The target is a bacterial heme-binding protein.

Target sequence: MNKSLPRASISLAMAKKMAQAAEDKAIKINVPVVISVVDCGANTLLIQRMDNAFVTSVDISLNKAWSACCLKQPTHEITDVVQPGQSLYGLQLTNQQRIVIFGGGFPIIENGQVIGAVGVSGGTVEQDMEIARSALDCFNAE

Starting minibinder sequence: SRKERARAILEKAQEALEQLKADPGDEEARDAVDLYSHFYLELFGDKADPDLFAQLQELVAEFRAMQ

This is the structural model for those sequences.
Amino acid sequence: MNKSLPRASISLAMAKKMAQAAEDKAIKINVPVVISVVDCGANTLLIQRMDNAFVTSVDISLNKAWSACCLKQPTHEITDVVQPGQSLYGLQLTNQQRIVIFGGGFPIIENGQVIGAVGVSGGTVEQDMEIARSALDCFNAE
Amino acid sequence: SRKERARAILEKAQEALEQLKADPGDEEARDAVDLYSHFYLELFGDKADPDLFAQLQELVAEFRAMQ
């Protein structure tokens, strides 16, 4: 029996590159956003607010990243299971209501392990996801 | 309905923007415009009703021009 578990975690240097890729996409589609990246423990590595992004996007982008990291899945995959009558109805009321149940949060995966997560908030859910995917494309290209 | 909920949130954002236009120092109105505009985009996007979405986009543009 091992007494401890090794856990890979995304570096700040890579998080900065991912945030820049997301911002470049957000500029291209003209959607001001907040971009958040968390490590493997869901600890904040960065929050990057574009000029004119909604203030409420600061908290929501971070909670999208936090939710994706903790639940080990994209936040848009939670939506159906938390509806009334579904098996996880009420999940969004747990954890001091931090769990985001709509899209824009994605885990960062390396070798089958979640090493952190990215969250984007400021546009429609589809725009937030498109921007977050550009951050993931940056990670995967490196 | 989804459209009825989208309209209700848009109306709250519109009311708050009118309050802010009457008093640009009204921080509660400013916070309300930010909150309801953002919630509309995240909850509905362009899928509840295209006319309501266009109205929200115009509202957001006006709000940002006041900043």
């Amino acid at each position: 029996m091992n007494k401890s578990l090794p856990r890979a975690s995304i570096s700040l240097a890579m998080a900065k590159k991912m945030a820049q890729a997301a911002e470049d996409k957000a500029i291209k589609i003209n959607v001001p956003v907040v971009i958040s990246v968390v490590d493997c423990g869901a600890n904040t590595l960065l929050i990057q607010r574009m000029d004119n992004a909604f203030v409420t996007s600061v908290d929501i982008s971070l909670n999208k990243a936090w939710s994706a990291c903790c639940l080990k899945q994209p936040t848009h995959e939670i939506t159906d299971v938390v509806q009334p009558g579904q098996s996880l109805y009420g999940l969004q009321l747990t954890n001091q209501q931090r769990i985001v149940i709509f899209g824009g949060g994605f885990p960062i995966i390396e070798n089958g392990q979640v090493i952190g997560a990215v969250g984007v908030s400021g546009g429609t859910v589809e725009q937030d996801m498109e921007i977050a995917r550009s951050a993931l494309d940056c990670f995967n290209a490196e | 309905s989804r459209k009825e909920r989208a309209r209700a949130i848009l109306e709250k954002a519109q009311e708050a923007l009118e309050q802010l236009k009457a008093d640009p120092g009204d921080e509660e109105a400013r916070d309300a415009v930010d909150l309801y505009s953002h919630f509309y985009l995240e909850l509905f996007g362009d899928k509840a009703d295209p006319d309501l979405f266009a109205q929200l986009q115009e509202l957001v543009a006006e709000f940002r021009a006041m900043q």

All structures and effects on binding described here are computed by a predictive model, and none has been measured in the laboratory.

The first design carries the swaps L43Q and A48V and is predicted to improve binding. The starting binder has no reliable placement on the target, whereas this one settles into a defined pose. Q43, in the binder's second helix, only grazes target F102, and V48, in the following loop, makes no consistent contact. So little direct contact does not explain the gain, and neither swap can be credited alone. Both are kept, and this design becomes the incumbent, the best so far and the basis for further swaps.

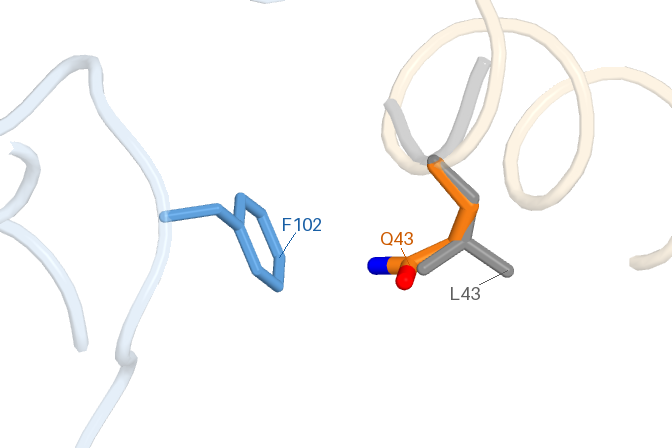
The L43Q swap with target F102, showing the old side chain in gray, the new one in orange and the target's residues in blue. Each close-up shows one of several predicted models, with close polar atoms joined by dashes; only those that persist from model to model count as bonds in the text.

Combining L41P with F53I is predicted to impair binding severely. In the incumbent, binder L41 in helix 2 rests against target F54, and binder F53 in helix 3 lies against target T124. The variant has no dependable pose. Proline lacks a backbone hydrogen-bond donor and may distort helix 2, while isoleucine removes an aromatic surface, so either swap could be responsible.

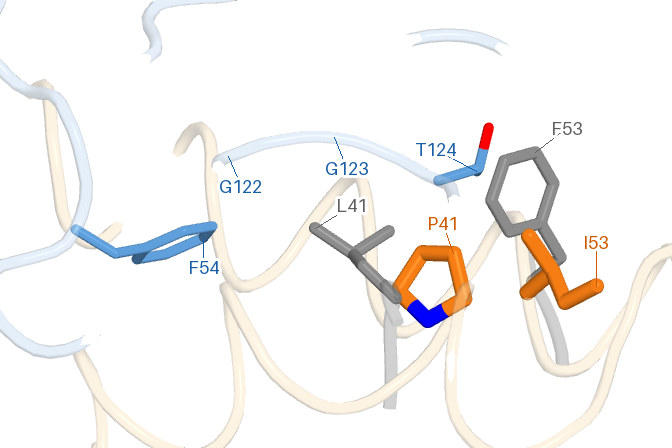
The L41P and F53I variant laid onto the incumbent's pose, with target F54, G122, G123 and T124.

With R5E and S37A, predicted binding improves. Position 5, in the binder's first helix, has no stable contact with the target as either arginine or glutamate. Position 37, in helix 2, packs against target F54 both before and after the swap. Alanine favors helices and offers the aromatic ring a small nonpolar surface in place of a hydroxyl, which may account for the gain, although a contribution from R5E cannot be excluded. The design becomes the incumbent, carrying both swaps forward.

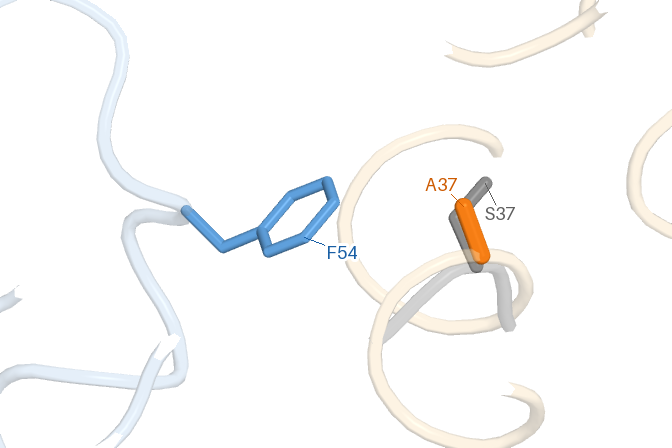
The S37A swap with target F54.

A design with D34N and A37I is predicted to impair binding greatly. Binder D34, in helix 2, packs against target F54 and V55 and forms hydrogen bonds with the backbone of V55 and T56, as well as with the T56 side chain. Asparagine keeps the size of aspartate but gives up its charge and replaces an acceptor oxygen with a donor group. Isoleucine adds bulk where binder A37 meets target F54. The model cannot place this variant with confidence, and the two effects are not separable.

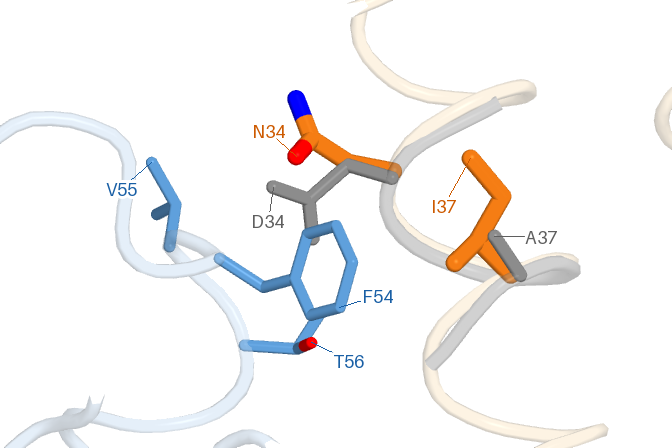
The D34N and A37I swaps with target F54, V55 and T56.

A37V alone is also predicted to impair binding by a wide margin. The incumbent's alanine sits against target F54, and with valine no reliable pose remains. Serine and alanine are both accommodated here, whereas both designs with a branched side chain lose their placement. Space beside the ring is probably tight, and the lower helix propensity of valine relative to alanine may add to the cost.

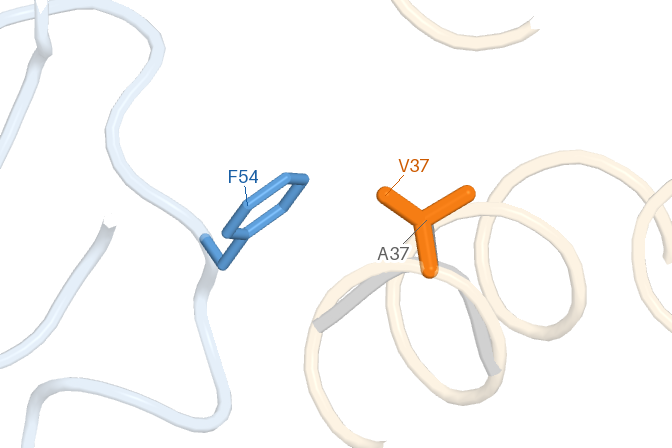
The A37V swap with target F54.

The swap L41F is predicted to impair binding. Phenylalanine retains the leucine's contact with target F54 and extends to G123 and T124 in a nearby target loop. The broader contact brings no benefit, and the incumbent stands. The contacts do not reveal why, though a rigid, flat ring may fit this space less well than the smaller leucine.

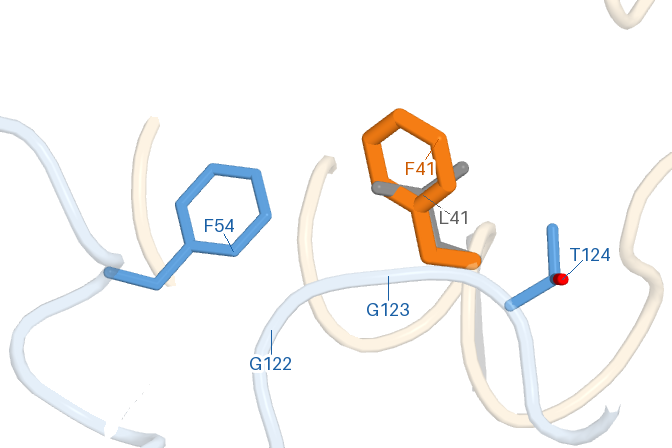
The L41F swap with target F54, G122, G123 and T124.

Placing lysine at the same position, L41K, is predicted to impair binding sharply. Where leucine lies against target F54, the variant yields no trustworthy pose. Lysine has a long aliphatic stem but ends in a charge, which is likely to be costly to shield from water beside an aromatic ring.

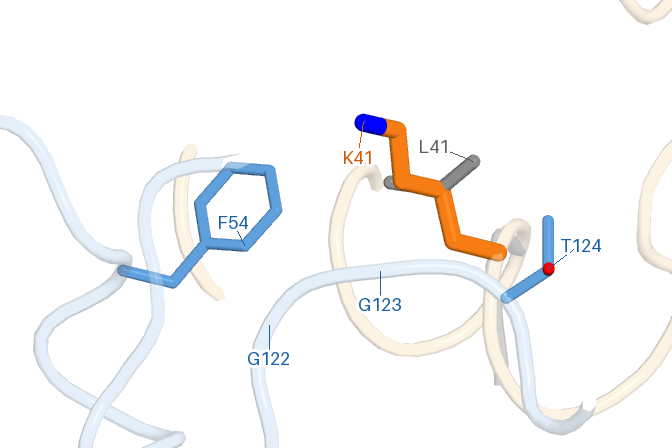
The L41K swap with target F54, G122, G123 and T124.

The pair H38Y and F53H is predicted to impair binding heavily. Binder H38, in helix 2, packs against target F54, T56 and S57 and hydrogen-bonds to T56, S57 and S121. Tyrosine is longer and carries its polar group at the far end, so it may be unable to reach these hydroxyls without crowding the site. Histidine at binder position 53 also makes the surface facing target T124 smaller and more polar. The pose becomes uncertain, and the loss cannot be assigned to either swap.

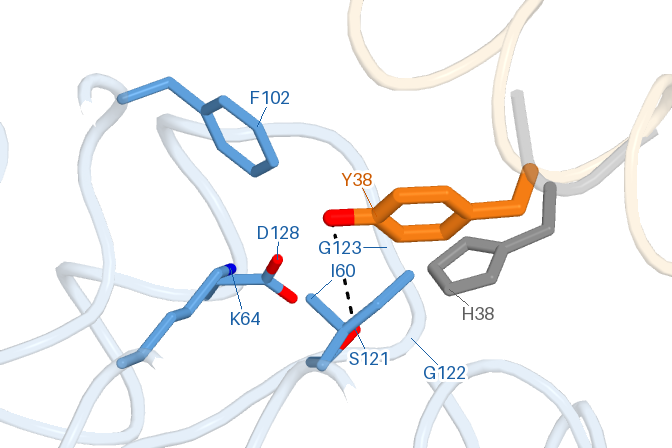
The H38Y swap with target I60, K64, F102, S121, G122, G123 and D128.

For L41Q together with R64E, the prediction is that binding is greatly impaired. Glutamine puts a polar amide where leucine meets target F54. Binder R64, near the end of helix 3, packs against target P32 and N52 and donates a hydrogen bond to the N52 backbone, which a glutamate carboxylate cannot do. No well-defined complex emerges. Either swap could contribute, although the result agrees with a preference for leucine at position 41.

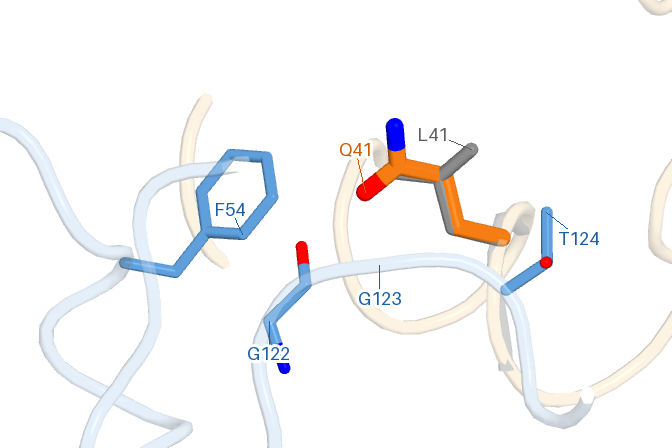
The L41Q swap laid onto the incumbent's pose, with target F54, G122, G123 and T124.

Swapping in L35S and F53A is predicted to impair binding markedly. Binder L35, in helix 2, only brushes target T56, while binder F53 packs against target T124. Both swaps strip away hydrophobic bulk, which may support the binder's own fold as well as the interface, and the variant has no secure placement. Every design that replaces F53 has fared poorly, but always alongside another swap.

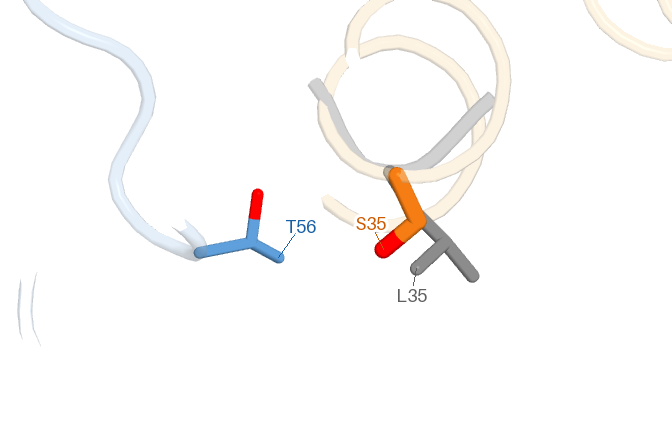
The L35S swap with target T56.

The single swap G45S is predicted to impair binding strongly. Binder G45 lies in the loop after helix 2 and makes only glancing contact with target T124, yet serine leaves the model without a reliable pose. That slight contact does not explain so large an effect. Glycine may allow a backbone turn that is unfavorable for other residues, or there may be no room for a side chain.

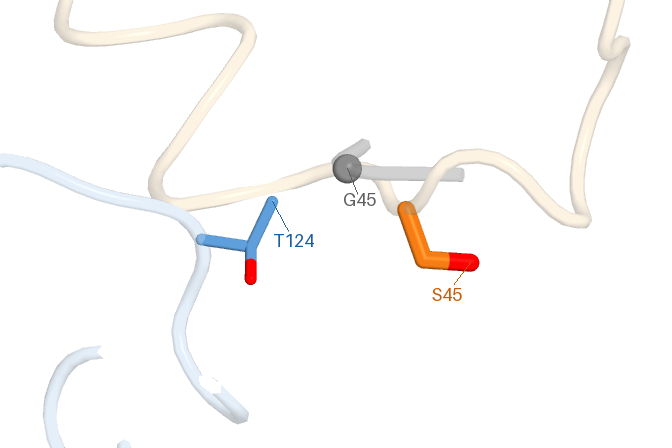
The G45S swap with target T124.

H38N is predicted to improve binding greatly. Asparagine keeps the histidine's packing against target F54 and its hydrogen bonds to T56 and S57, while giving up the bond to S121 and the packing against T56 and S57. Binder L35, previously at the edge of contact, now packs against target T56. A compact amide that both donates and accepts hydrogen bonds probably serves these hydroxyls with less crowding than a ring, a reading consistent with the poor result for the tyrosine-containing design. This design becomes the incumbent.

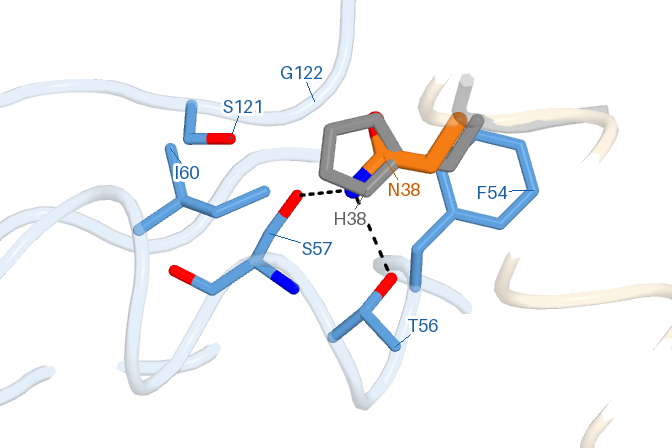
The H38N swap with target F54, T56, S57, I60, S121 and G122.

A design combining D34E and R64N is predicted to impair binding substantially. Binder E34 still packs against target F54 and bonds to the V55 backbone, but loses the packing against V55 and all hydrogen bonding to T56. The shorter binder N64 still touches target N52, but no longer reaches P32 or bonds to the N52 backbone. Elsewhere, binder L35 loses its packing against target T56, and binder K47 separates from target E126. The pose survives with a thinner interface, and this design alone cannot apportion the loss.

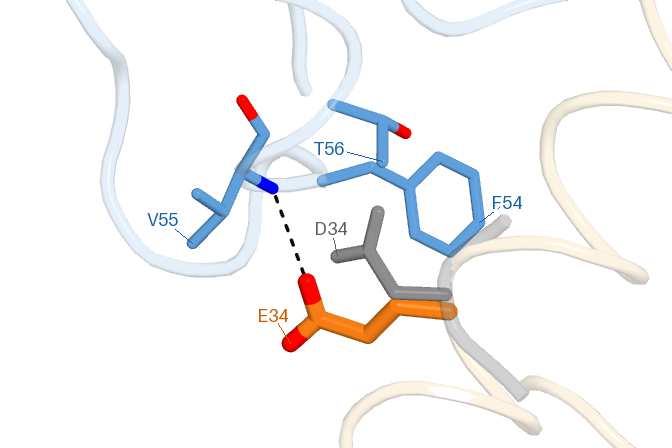
The D34E swap, from the design that also carries R64N, with target F54, V55 and T56.

When D34E is paired with E5A, predicted binding is again severely impaired. Binder position 5 stays out of steady contact with the target. E34 shows the same pattern as before, holding target F54 and the V55 backbone but not T56, and the contact between binder K47 and target E126 is again absent. These changes point toward position 34 as the likelier cause.

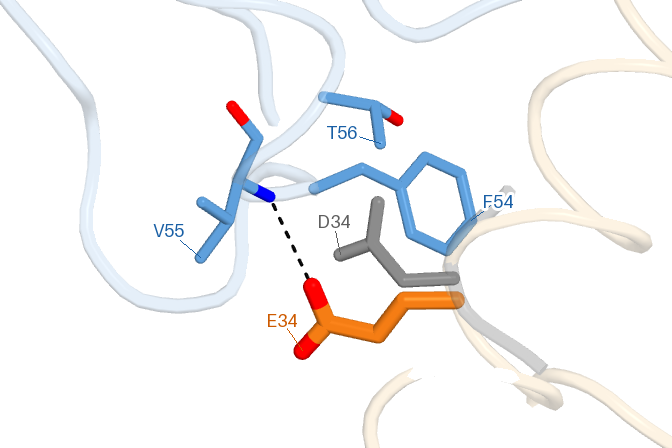
The D34E swap, from the design that also carries E5A, with target F54, V55 and T56.

On its own, D34E is predicted to impair binding to a similarly large degree. Glutamate again forfeits the packing against target V55 and the hydrogen bonds to the backbone and side chain of T56, this time with no losses elsewhere. The swap is therefore sufficient for a large predicted drop. Since the charge is unchanged, the extra methylene probably carries the carboxylate out of register with the donors at the start of this target helix.

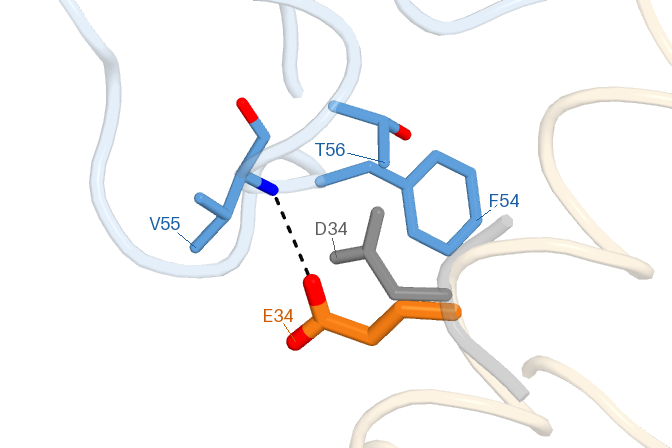
The D34E swap alone, with target F54, V55 and T56.

The swaps D34M and R64N are predicted to impair binding profoundly. Methionine cannot reproduce the aspartate's hydrogen bonds to target V55 and T56, and asparagine shortens the side chain that reaches target P32 and N52. The model finds no convincing pose. R64N also occurs in a design that keeps its pose with E34, suggesting that the carboxylate helps locate the binder even when imperfectly placed.

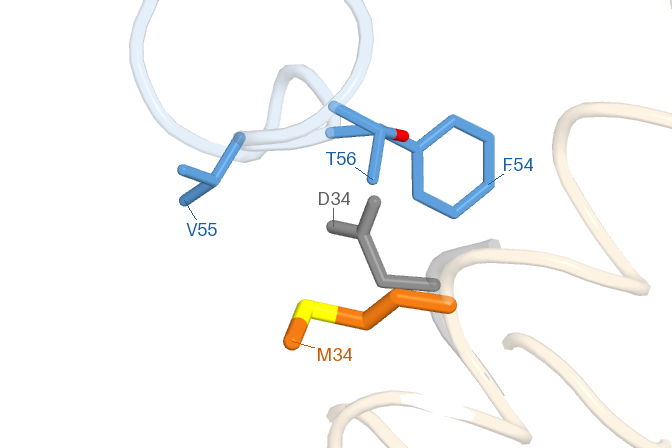
The D34M swap with target F54, V55 and T56.

Introducing E42W and V60A is predicted to impair binding drastically. Binder E42, in helix 2, forms a salt bridge with target K64, packs against F102 and hydrogen-bonds to S121, despite lying near the like-charged D128. Binder V60, in helix 3, packs against target F54. Tryptophan replaces the carboxylate with a bulky ring, and alanine reduces the cover over F54. Either could explain why the pose is no longer dependable.

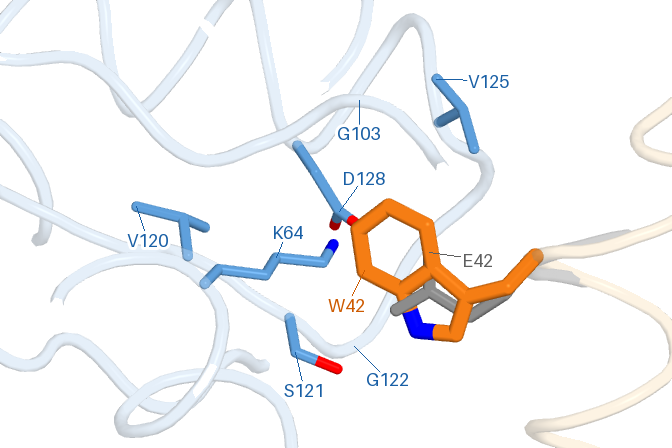
The E42W swap laid onto the incumbent's pose, with target K64, G103, V120, S121, G122, V125 and D128.

With L35M and E42R, the model predicts greatly impaired binding. Methionine is a fairly conservative replacement for the leucine against target T56, whereas arginine reverses the charge facing target K64. The variant cannot be placed reliably. Any attraction to target D128 apparently fails to compensate, and loss of the salt bridge is a plausible cause, although E42R is not tested alone.

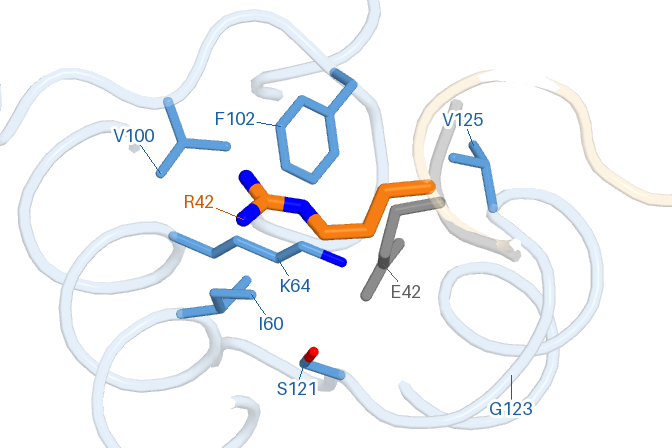
The E42R swap laid onto the incumbent's pose, with target I60, K64, V100, F102, S121, G123 and V125.

The best design overall is the incumbent established by H38N, which carries R5E, S37A, H38N, L43Q and A48V. It has a confidently modelled interface and is predicted to bind far better than the starting binder.

Final sequence: SRKEEARAILEKAQEALEQLKADPGDEEARDAVDLYANFYLEQFGDKVDPDLFAQLQELVAEFRAMQ

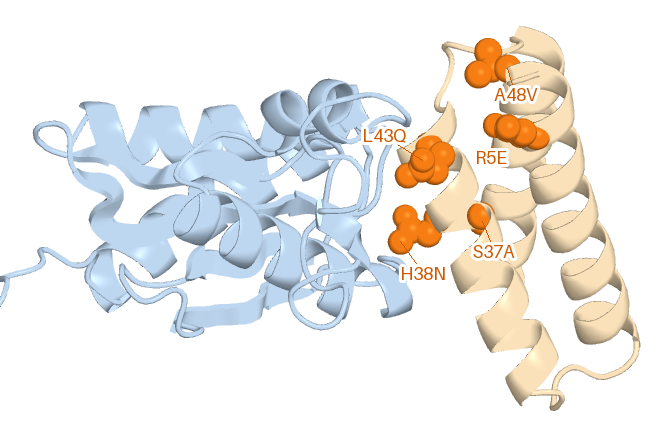
The final complex, with the target in pale blue, the binder in pale orange and the side chains that differ from the start as orange spheres.

The predictions favor a binder that surrounds target F54 with closely fitted side chains and meets the neighboring helix with short polar ones. Binder helix 2 carries most of this interface. Position 34 favors aspartate for hydrogen bonds to target V55 and T56, and position 38 favors asparagine for target T56 and S57. Against target F54, position 37 favors a residue as small as alanine, and position 41 favors leucine, which also touches target T124 in the final complex. The following loop favors glycine at position 45.

Other preferences are less certain because they rest on paired swaps. These are an acidic E42 facing target K64 and S121, a hydrophobic L35 against target T56, an aromatic F53 against target T124, V60 against target F54, and a long hydrogen-bond donor, R64, reaching target P32 and N52.

The predictions argue against lengthening the acid at binder position 34, branching at 37, placing a charge or an aromatic ring at 41, and adding a side chain at 45. More tentatively, they disfavor a large ring at 38 and removal or reversal of the charge at 42. At this site, modelled binding appears to depend more on the fit of each side chain than on how much of the target it touches.